# Fitting a minibinder to a bacterial thioredoxin

The surface covered in this study consists mostly of loops, including one that bears the Trp-Cys-Gly-Pro-Cys motif typical of thioredoxins, bordered by short stretches of helix. It belongs to a thiol-disulfide isomerase/thioredoxin from Gammaproteobacteria.

Target sequence: MRRQSLTRWLFWPGLLLIALSASAQSPELPAGIIKHDPYPAPPLALRDLDGEPYALKNQRGAPVFVHFWASWCGPCREEMPAIQRMWDTLEEEGLKIALVNTAEDEDTVFSFLAAHAPTIRPLMDRDGQVTEGWEPRGLPATYLVDAQGQVQYQAIGGRPWDEPAYLDFLRSLIKAP

Starting minibinder, 63 residues: DDDDIEVEFDVEDDNKNYFIFKGPKDDDDSEEFEKKRKKNLRKIIFKYKELYEEQEAKKKRRQ

Backbone model:
Amino acid sequence: MRRQSLTRWLFWPGLLLIALSASAQSPELPAGIIKHDPYPAPPLALRDLDGEPYALKNQRGAPVFVHFWASWCGPCREEMPAIQRMWDTLEEEGLKIALVNTAEDEDTVFSFLAAHAPTIRPLMDRDGQVTEGWEPRGLPATYLVDAQGQVQYQAIGGRPWDEPAYLDFLRSLIKAP
Amino acid sequence: DDDDIEVEFDVEDDNKNYFIFKGPKDDDDSEEFEKKRKKNLRKIIFKYKELYEEQEAKKKRRQ
Repeated sequence: MRRQSLTRWLFWPGLLLIALSASAQSPELPAGIIKHDPYPAPPLALRDLDGEPYALKNQRGAPVFVHFWASWCGPCREEMPAIQRMWDTLEEEGLKIALVNTAEDEDTVFSFLAAHAPTIRPLMDRDGQVTEGWEPRGLPATYLVDAQGQVQYQAIGGRPWDEPAYLDFLRSLIKAP
Repeated sequence: DDDDIEVEFDVEDDNKNYFIFKGPKDDDDSEEFEKKRKKNLRKIIFKYKELYEEQEAKKKRRQ
């Protein structure tokens, strides 16, 4: 008989109330994601490796994953494949990306990304002025910018961006009104 | 230039996977430290890049 009742589990006191309490809060943020009081994203206007212009102010209507990195930064190198896999999943769902290389030349950036994130077009901050204007405490640094151009969340350091908790978090930004 | 900023790696914190741009004073006084870090961030970045390029050049000379 497959009619084993779920009702016996409902009489266990306390544990079911803990589950309700967890569901009454906003979704738990993945490890390392920091919520901010929203603030206007600093200026970001750069060219990609092919010289095509990009400006963050032109990306309204969708969340933007803004990511600062350099190839000499070990943690930046280690996480890049996860960023590629996250991008493979979420680009078609409406996430935008601004993958900002901090103060390196085109050959260095091309060689690194060909191996680790071959489908993401990097933005070139050759003189470091855009990176400086965002004032990161270190690298890698991620800022999650909402559809209205406000920074809502930050991550400092490498994250497993392709794991389900991180993908679901990023999807929640895509679905936000 | 007299505004040298020491940059340290925190190798004891295996759970933090990032470079942090530290100044010479890493106390809880964030106002003065943050102002100095922000003023010098590009210098810090280019210093890291230069050190990395020197290490790579030394590896090639050993080959």

Every structure and outcome here comes from prediction, and no affinity has been measured. In each round, a script applies one or two mutations to the current lead, the best design so far.

## Round 1: Leu41Arg

The starting design cannot be placed reliably on the target, so Leu41, in the binder's helix, has no known partner. With arginine there, predicted binding is reduced. The variant also lacks a dependable placement, leaving no contacts to explain the result, and it is discarded.

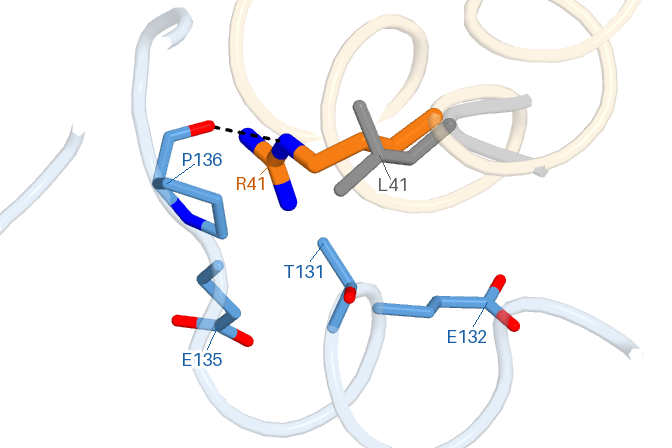
Leu41Arg, with the old side chain in gray, the new one in orange, and target Thr131, Glu132, Glu135 and Pro136 in blue. Here and below, any dashes link polar atoms that lie close in one sampled model; the text follows the consensus of the predictions, so the two can differ.

## Round 2: Ile45Met

One helical turn along, binder Ile45, likewise without assignable contacts, becomes the more flexible methionine. Predicted binding is unchanged. The complex remains ill defined, and the starting design stays the current lead.

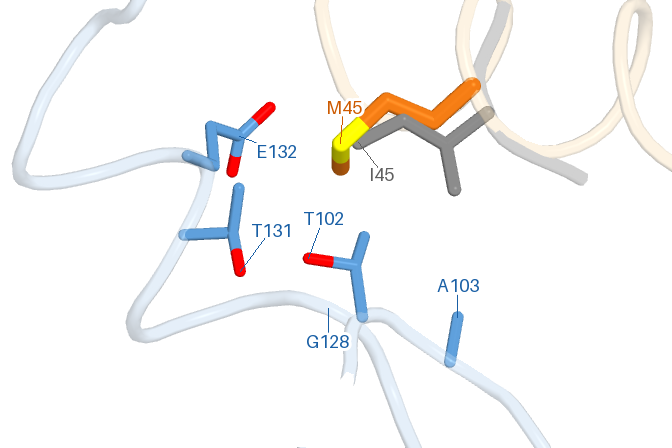
Ile45Met, with target Thr102, Ala103, Gly128, Thr131 and Glu132.

## Round 3: Phe9Tyr/Lys16Met

Two binder loop residues change together, neither with an established partner. The modelled interface improves, and both mutations are carried forward.

A defined complex now emerges, with Tyr9 against target Pro75 and Met16 along target Gly158, Arg159 and Pro160. An uncharged methionine may suit the neighborhood of Arg159 better than a positive lysine, but the two mutations' contributions cannot be separated.

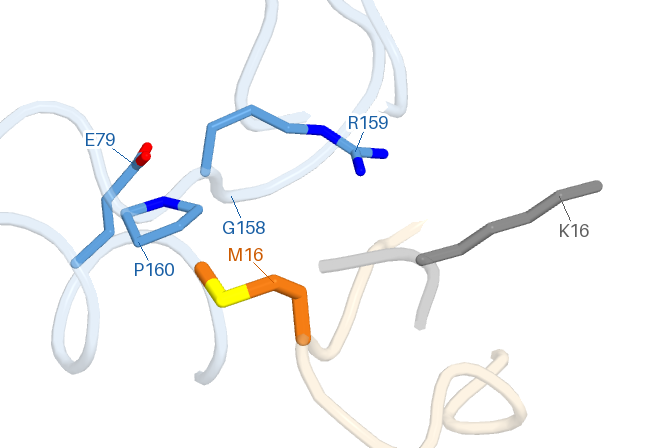
Lys16Met, with the old binder laid onto the new pose beside target Glu79, Gly158, Arg159 and Pro160.

## Round 4: Phe19Pro

Phe19, in the binder's strand, rests on target Trp72 and Cys73 and shares a backbone hydrogen bond with Leu139. When proline replaces it, computed binding goes down, so Phe19 stays.

The variant has no reliable position on the target. Proline lacks both an aromatic ring and a backbone amide hydrogen, and it fits strands poorly, so packing and backbone pairing probably suffer together.

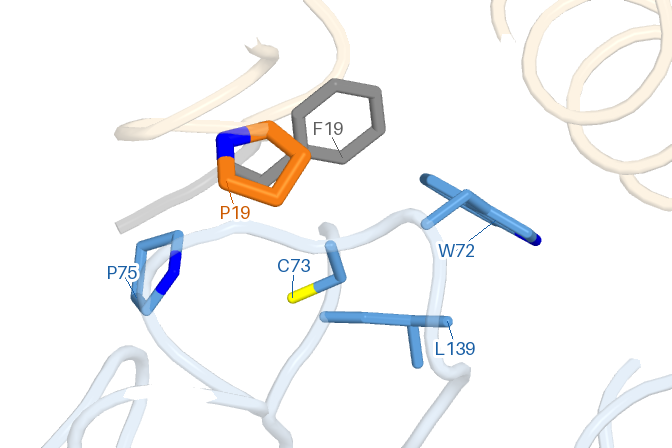
Phe19Pro, with target Trp72, Cys73, Pro75 and Leu139.

## Round 5: Arg37Ser

From the binder's helix, Arg37 hydrogen-bonds to the backbone of target Pro136 and lies against target Arg137, despite their like charges. The serine variant is predicted to bind more weakly and is dropped.

Its placement is uncertain. Serine removes the possible repulsion, but is presumably too short to replace arginine's hydrogen bond and packing.

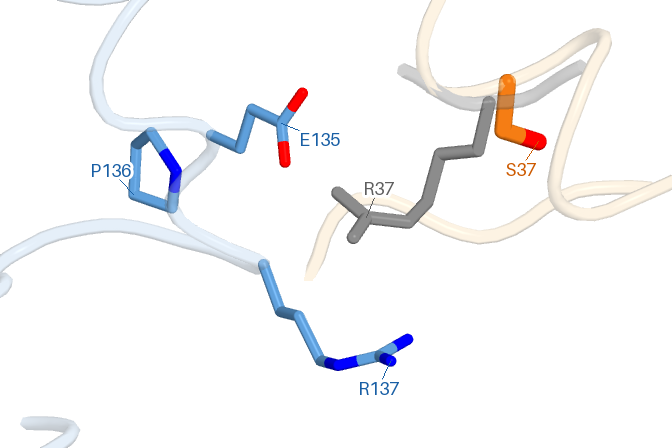
Arg37Ser, with target Glu135, Pro136 and Arg137.

## Round 6: Asn17Asp

Binder loop residue Asn17 touches target Pro75 and hydrogen-bonds to target Glu78. With aspartate in its place, predicted affinity falls, and the current lead stands.

The model no longer settles on a complex. Aspartate keeps asparagine's shape but trades a hydrogen-bond donor for a negative charge, which Glu78 would be expected to repel.

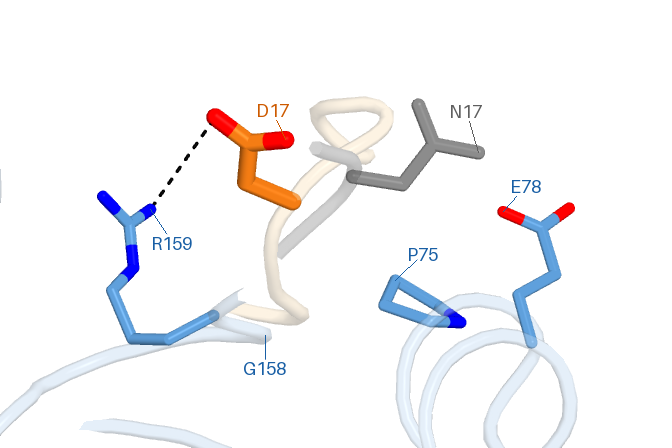
Asn17Asp, with target Pro75, Glu78, Gly158 and Arg159.

## Round 7: Asn17Leu

The same asparagine, still in contact with target Pro75 and Glu78, now becomes leucine. Computed binding goes up sharply, and this variant becomes the current lead.

The binder shifts on the target. Leu17 packs against target Trp72 and Cys73 and takes over the backbone hydrogen bond to Leu139 from binder Phe19. Binder Asn15 gains a backbone bond to target Gly158, and Met16 reaches target Gly138 and Ile156. Meanwhile, binder Tyr18 leaves target Gly157, and binder Phe21 leaves Trp72. A nonpolar side chain at position 17 appears to favor a new alignment along the target's loops, so that one mutation rearranges several contacts.

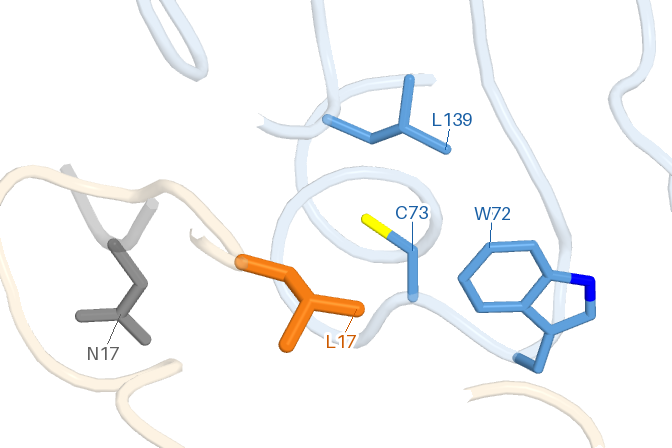
Asn17Leu, with the old binder laid onto the new pose beside target Trp72, Cys73 and Leu139.

## Round 8: Phe19Ala/Arg37Leu

In the shifted complex, binder Phe19 contacts target Trp72 and the stretch from Pro136 to Leu139, pairing its backbone with that of Arg137. Binder Arg37 still engages Pro136 and Arg137. With both replaced, the modelled interface deteriorates severely, and neither mutation is kept.

No dependable complex remains. Alanine gives up the ring and leucine cannot form a side-chain hydrogen bond, so the same target loop probably loses two supports, though the share of each is unknown.

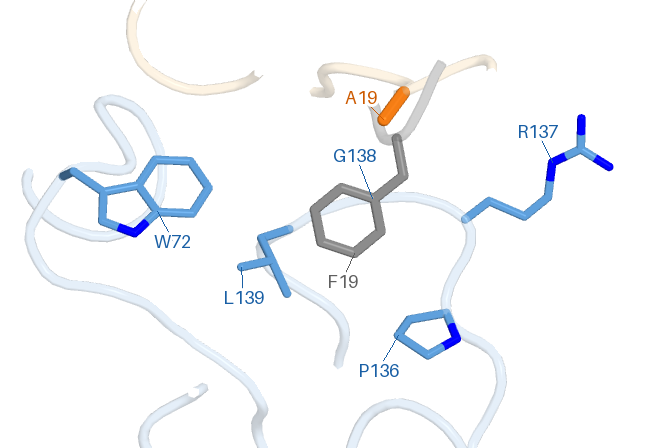
Phe19Ala, with target Trp72, Pro136, Arg137, Gly138 and Leu139.

## Round 9: Pro24Glu

Pro24 sits in a binder loop and makes no lasting contact with the target. Predicted affinity rises with glutamate, and the mutation joins the current lead.

Glu24 finds no partner either, while binder Phe19 loses its contact with target Trp72. The contacts do not explain the gain, although an effect on the binder's own loop shape is possible.

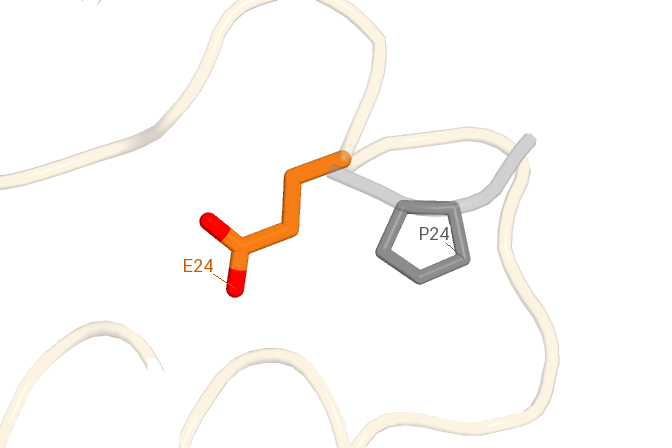
Pro24Glu, with the old binder laid onto the new pose and no target residue near enough to draw.

## Round 10: Lys60Arg

Near the end of the binder's helix, Lys60 has no persistent target partner. Substituting arginine leaves computed binding about level. Arg60 keeps the charge and is equally unengaged, which probably accounts for the result. Lys60 is retained.

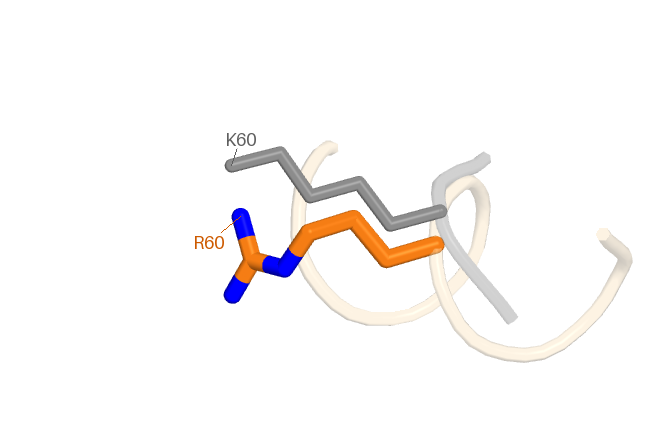
Lys60Arg, with no target residue near enough to draw.

## Round 11: Glu34Lys

Glu34, in the binder's helix, forms a salt bridge with target Arg137, and lysine reverses its charge. Predicted binding is essentially unchanged, so the current lead keeps Glu34.

Lys34 makes no stable contact with the target. The bridge seems to contribute little, as is common for ion pairs that compete with water.

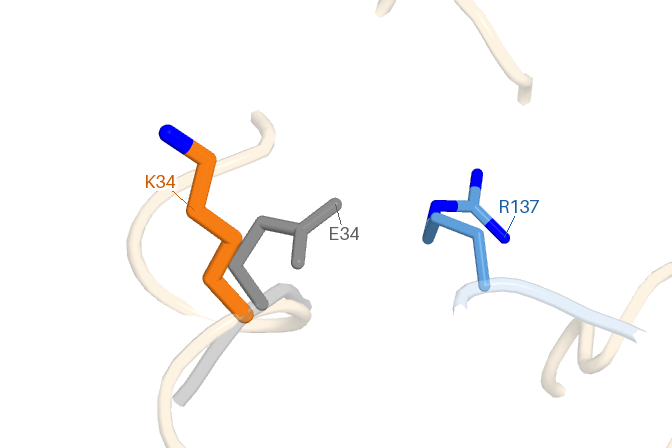
Glu34Lys, with target Arg137.

## Round 12: Ile20Lys/Phe21Leu

Neither Ile20, in the binder's strand, nor Phe21, in the following loop, consistently touches the target. The double variant is predicted to bind more tightly and becomes the current lead.

The new side chains also stay off the target. Elsewhere, binder Glu12 gains a hydrogen bond to the backbone of target Gly74, and the bridge from binder Glu34 to target Arg137 disappears, consistent with its being dispensable. The benefit is probably indirect and cannot be assigned to either mutation.

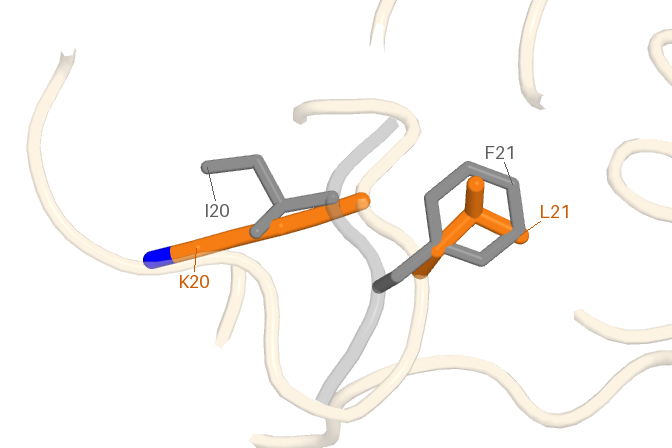
Ile20Lys/Phe21Leu, with no target residue near enough to draw.

## Round 13: Asp14Glu/Arg37Asp

Binder loop residue Asp14 only grazes target Pro75, while binder Arg37 lies against target Arg137. Computed binding goes down when both change, and the pair is rejected.

Glu14 grazes Pro75 much as before, Asp37 makes no lasting contact, and binder Glu12 loses its bond to target Gly74. Aspartate could in principle attract Arg137, yet no salt bridge forms. As with serine, a lack of reach may be the problem, although Asp14Glu could also contribute.

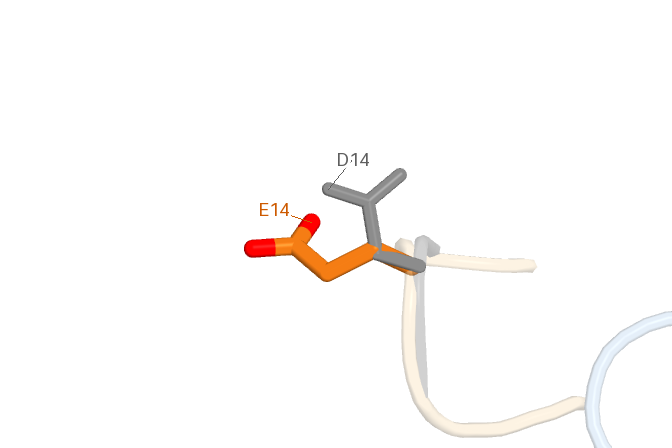
Asp14Glu, with no target residue near enough to draw.

## Round 14: Phe46Val/Tyr52Glu

Two aromatic residues of the binder's helix change: Phe46, which covers target Ala103 and Asp127, and Tyr52, which leans on target Trp72. Predicted affinity falls steeply, so both rings stay.

Val46 no longer reaches the target, and Glu52 sets a charge against Trp72. Binder Glu12 loses target Gly74 and Pro75, and binder Met16 loses target Arg137. New salt bridges, from binder Glu34 to target Arg137 and binder Glu56 to target Arg77, do not compensate. Lost aromatic packing is a likely cause, though neither mutation is tested alone.

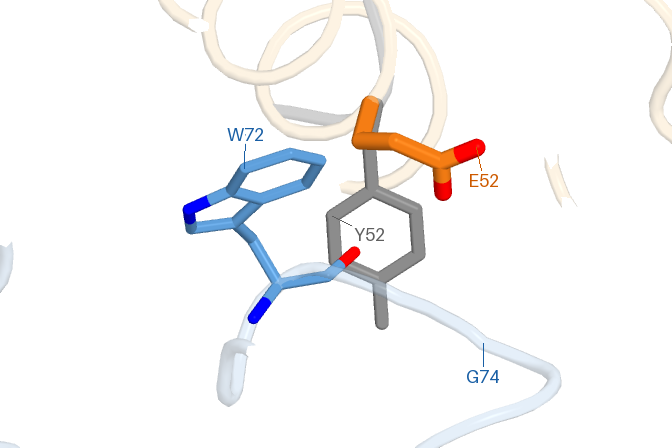
Tyr52Glu, with the old binder laid onto the new pose beside target Trp72 and Gly74.

## Round 15: Leu17Lys

Binder Leu17 packs against target Trp72 and Cys73 and pairs its backbone with Leu139. With lysine, predicted binding is greatly reduced, and leucine is retained.

Lys17 keeps the backbone bond and the Cys73 contact but loses Trp72, as does binder Ile45. The Glu12 bond to target Gly74 and the Met16 contact with target Arg137 also go, while binder Asn15, Met16 and Glu34 gain contacts. Backbone pairing alone thus seems insufficient, and this nonpolar patch probably accommodates a charge poorly.

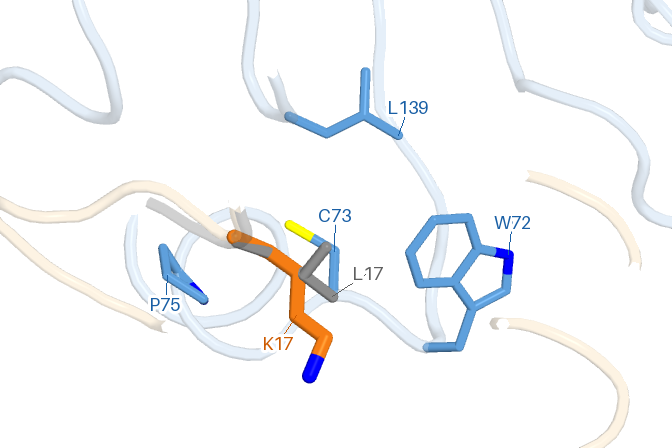
Leu17Lys, with target Trp72, Cys73, Pro75 and Leu139.

## Round 16: Glu12Asn/Leu17Tyr

Binder loop residue Glu12 hydrogen-bonds to the backbone of target Gly74 and touches Pro75, while Leu17 occupies its site on Trp72 and Cys73. With asparagine and tyrosine, the modelled interface deteriorates markedly, and the current lead stands.

Asn12 loses hold of the target. Tyr17 keeps leucine's contacts and adds Pro75. Binder Asp14 and Tyr18 gain hydrogen bonds to target Arg159 and Arg137, respectively, while binder Met16 loses Arg137. The bulkier ring may displace the loop, or the loss of Glu12 may dominate; this round cannot distinguish them.

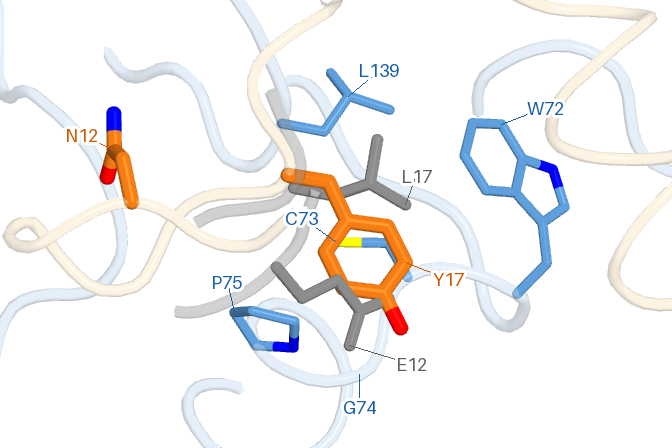
Glu12Asn/Leu17Tyr, with target Trp72, Cys73, Gly74, Pro75 and Leu139.

## The resulting design

The best design is the lead from round 12, carrying Phe9Tyr/Lys16Met/Asn17Leu/Ile20Lys/Phe21Leu/Pro24Glu. Its predicted binding is greatly improved over the start, and its interface is modelled with confidence.

Final sequence: DDDDIEVEYDVEDDNMLYFKLKGEKDDDDSEEFEKKRKKNLRKIIFKYKELYEEQEAKKKRRQ

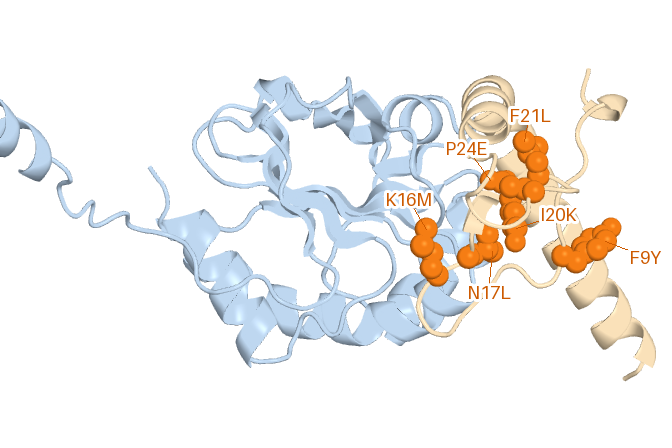
The whole final complex, with the target in pale blue, the binder in pale orange, and side chains that differ from the start as orange spheres.

## What this target wants from a binder

The predictions favor a loop and strand that pair with the target's backbone: binder Asn15 with target Gly158, Leu17 with Leu139, and Phe19 with Arg137. The clearest side-chain preference is for a medium-sized nonpolar residue at position 17, against target Trp72 and Cys73. Around it, the best model has a flexible nonpolar Met16 reaching target Ile156, an aromatic Phe19 along Pro136 to Leu139, and Glu12 bonding to target Gly74.

The binder's helix supplies the other half of the interface. Ile45, Tyr48, Lys49 and Tyr52 gather around target Trp72, Phe46 covers target Ala103 and Asp127, and the long Arg37 side chain meets target Arg137. Binder Lys38 forms a salt bridge with target Glu135, and Leu41 and Arg42 contact target Glu132, though none of these three is varied in this pose.

The predictions argue against charge at position 17, proline in the strand and short side chains at 37. Less certainly, because the mutations come in pairs, they disfavor tyrosine at 17 and removal of the rings at 46 and 52. Overall, they favor preserving nonpolar packing and backbone pairing over adding salt bridges.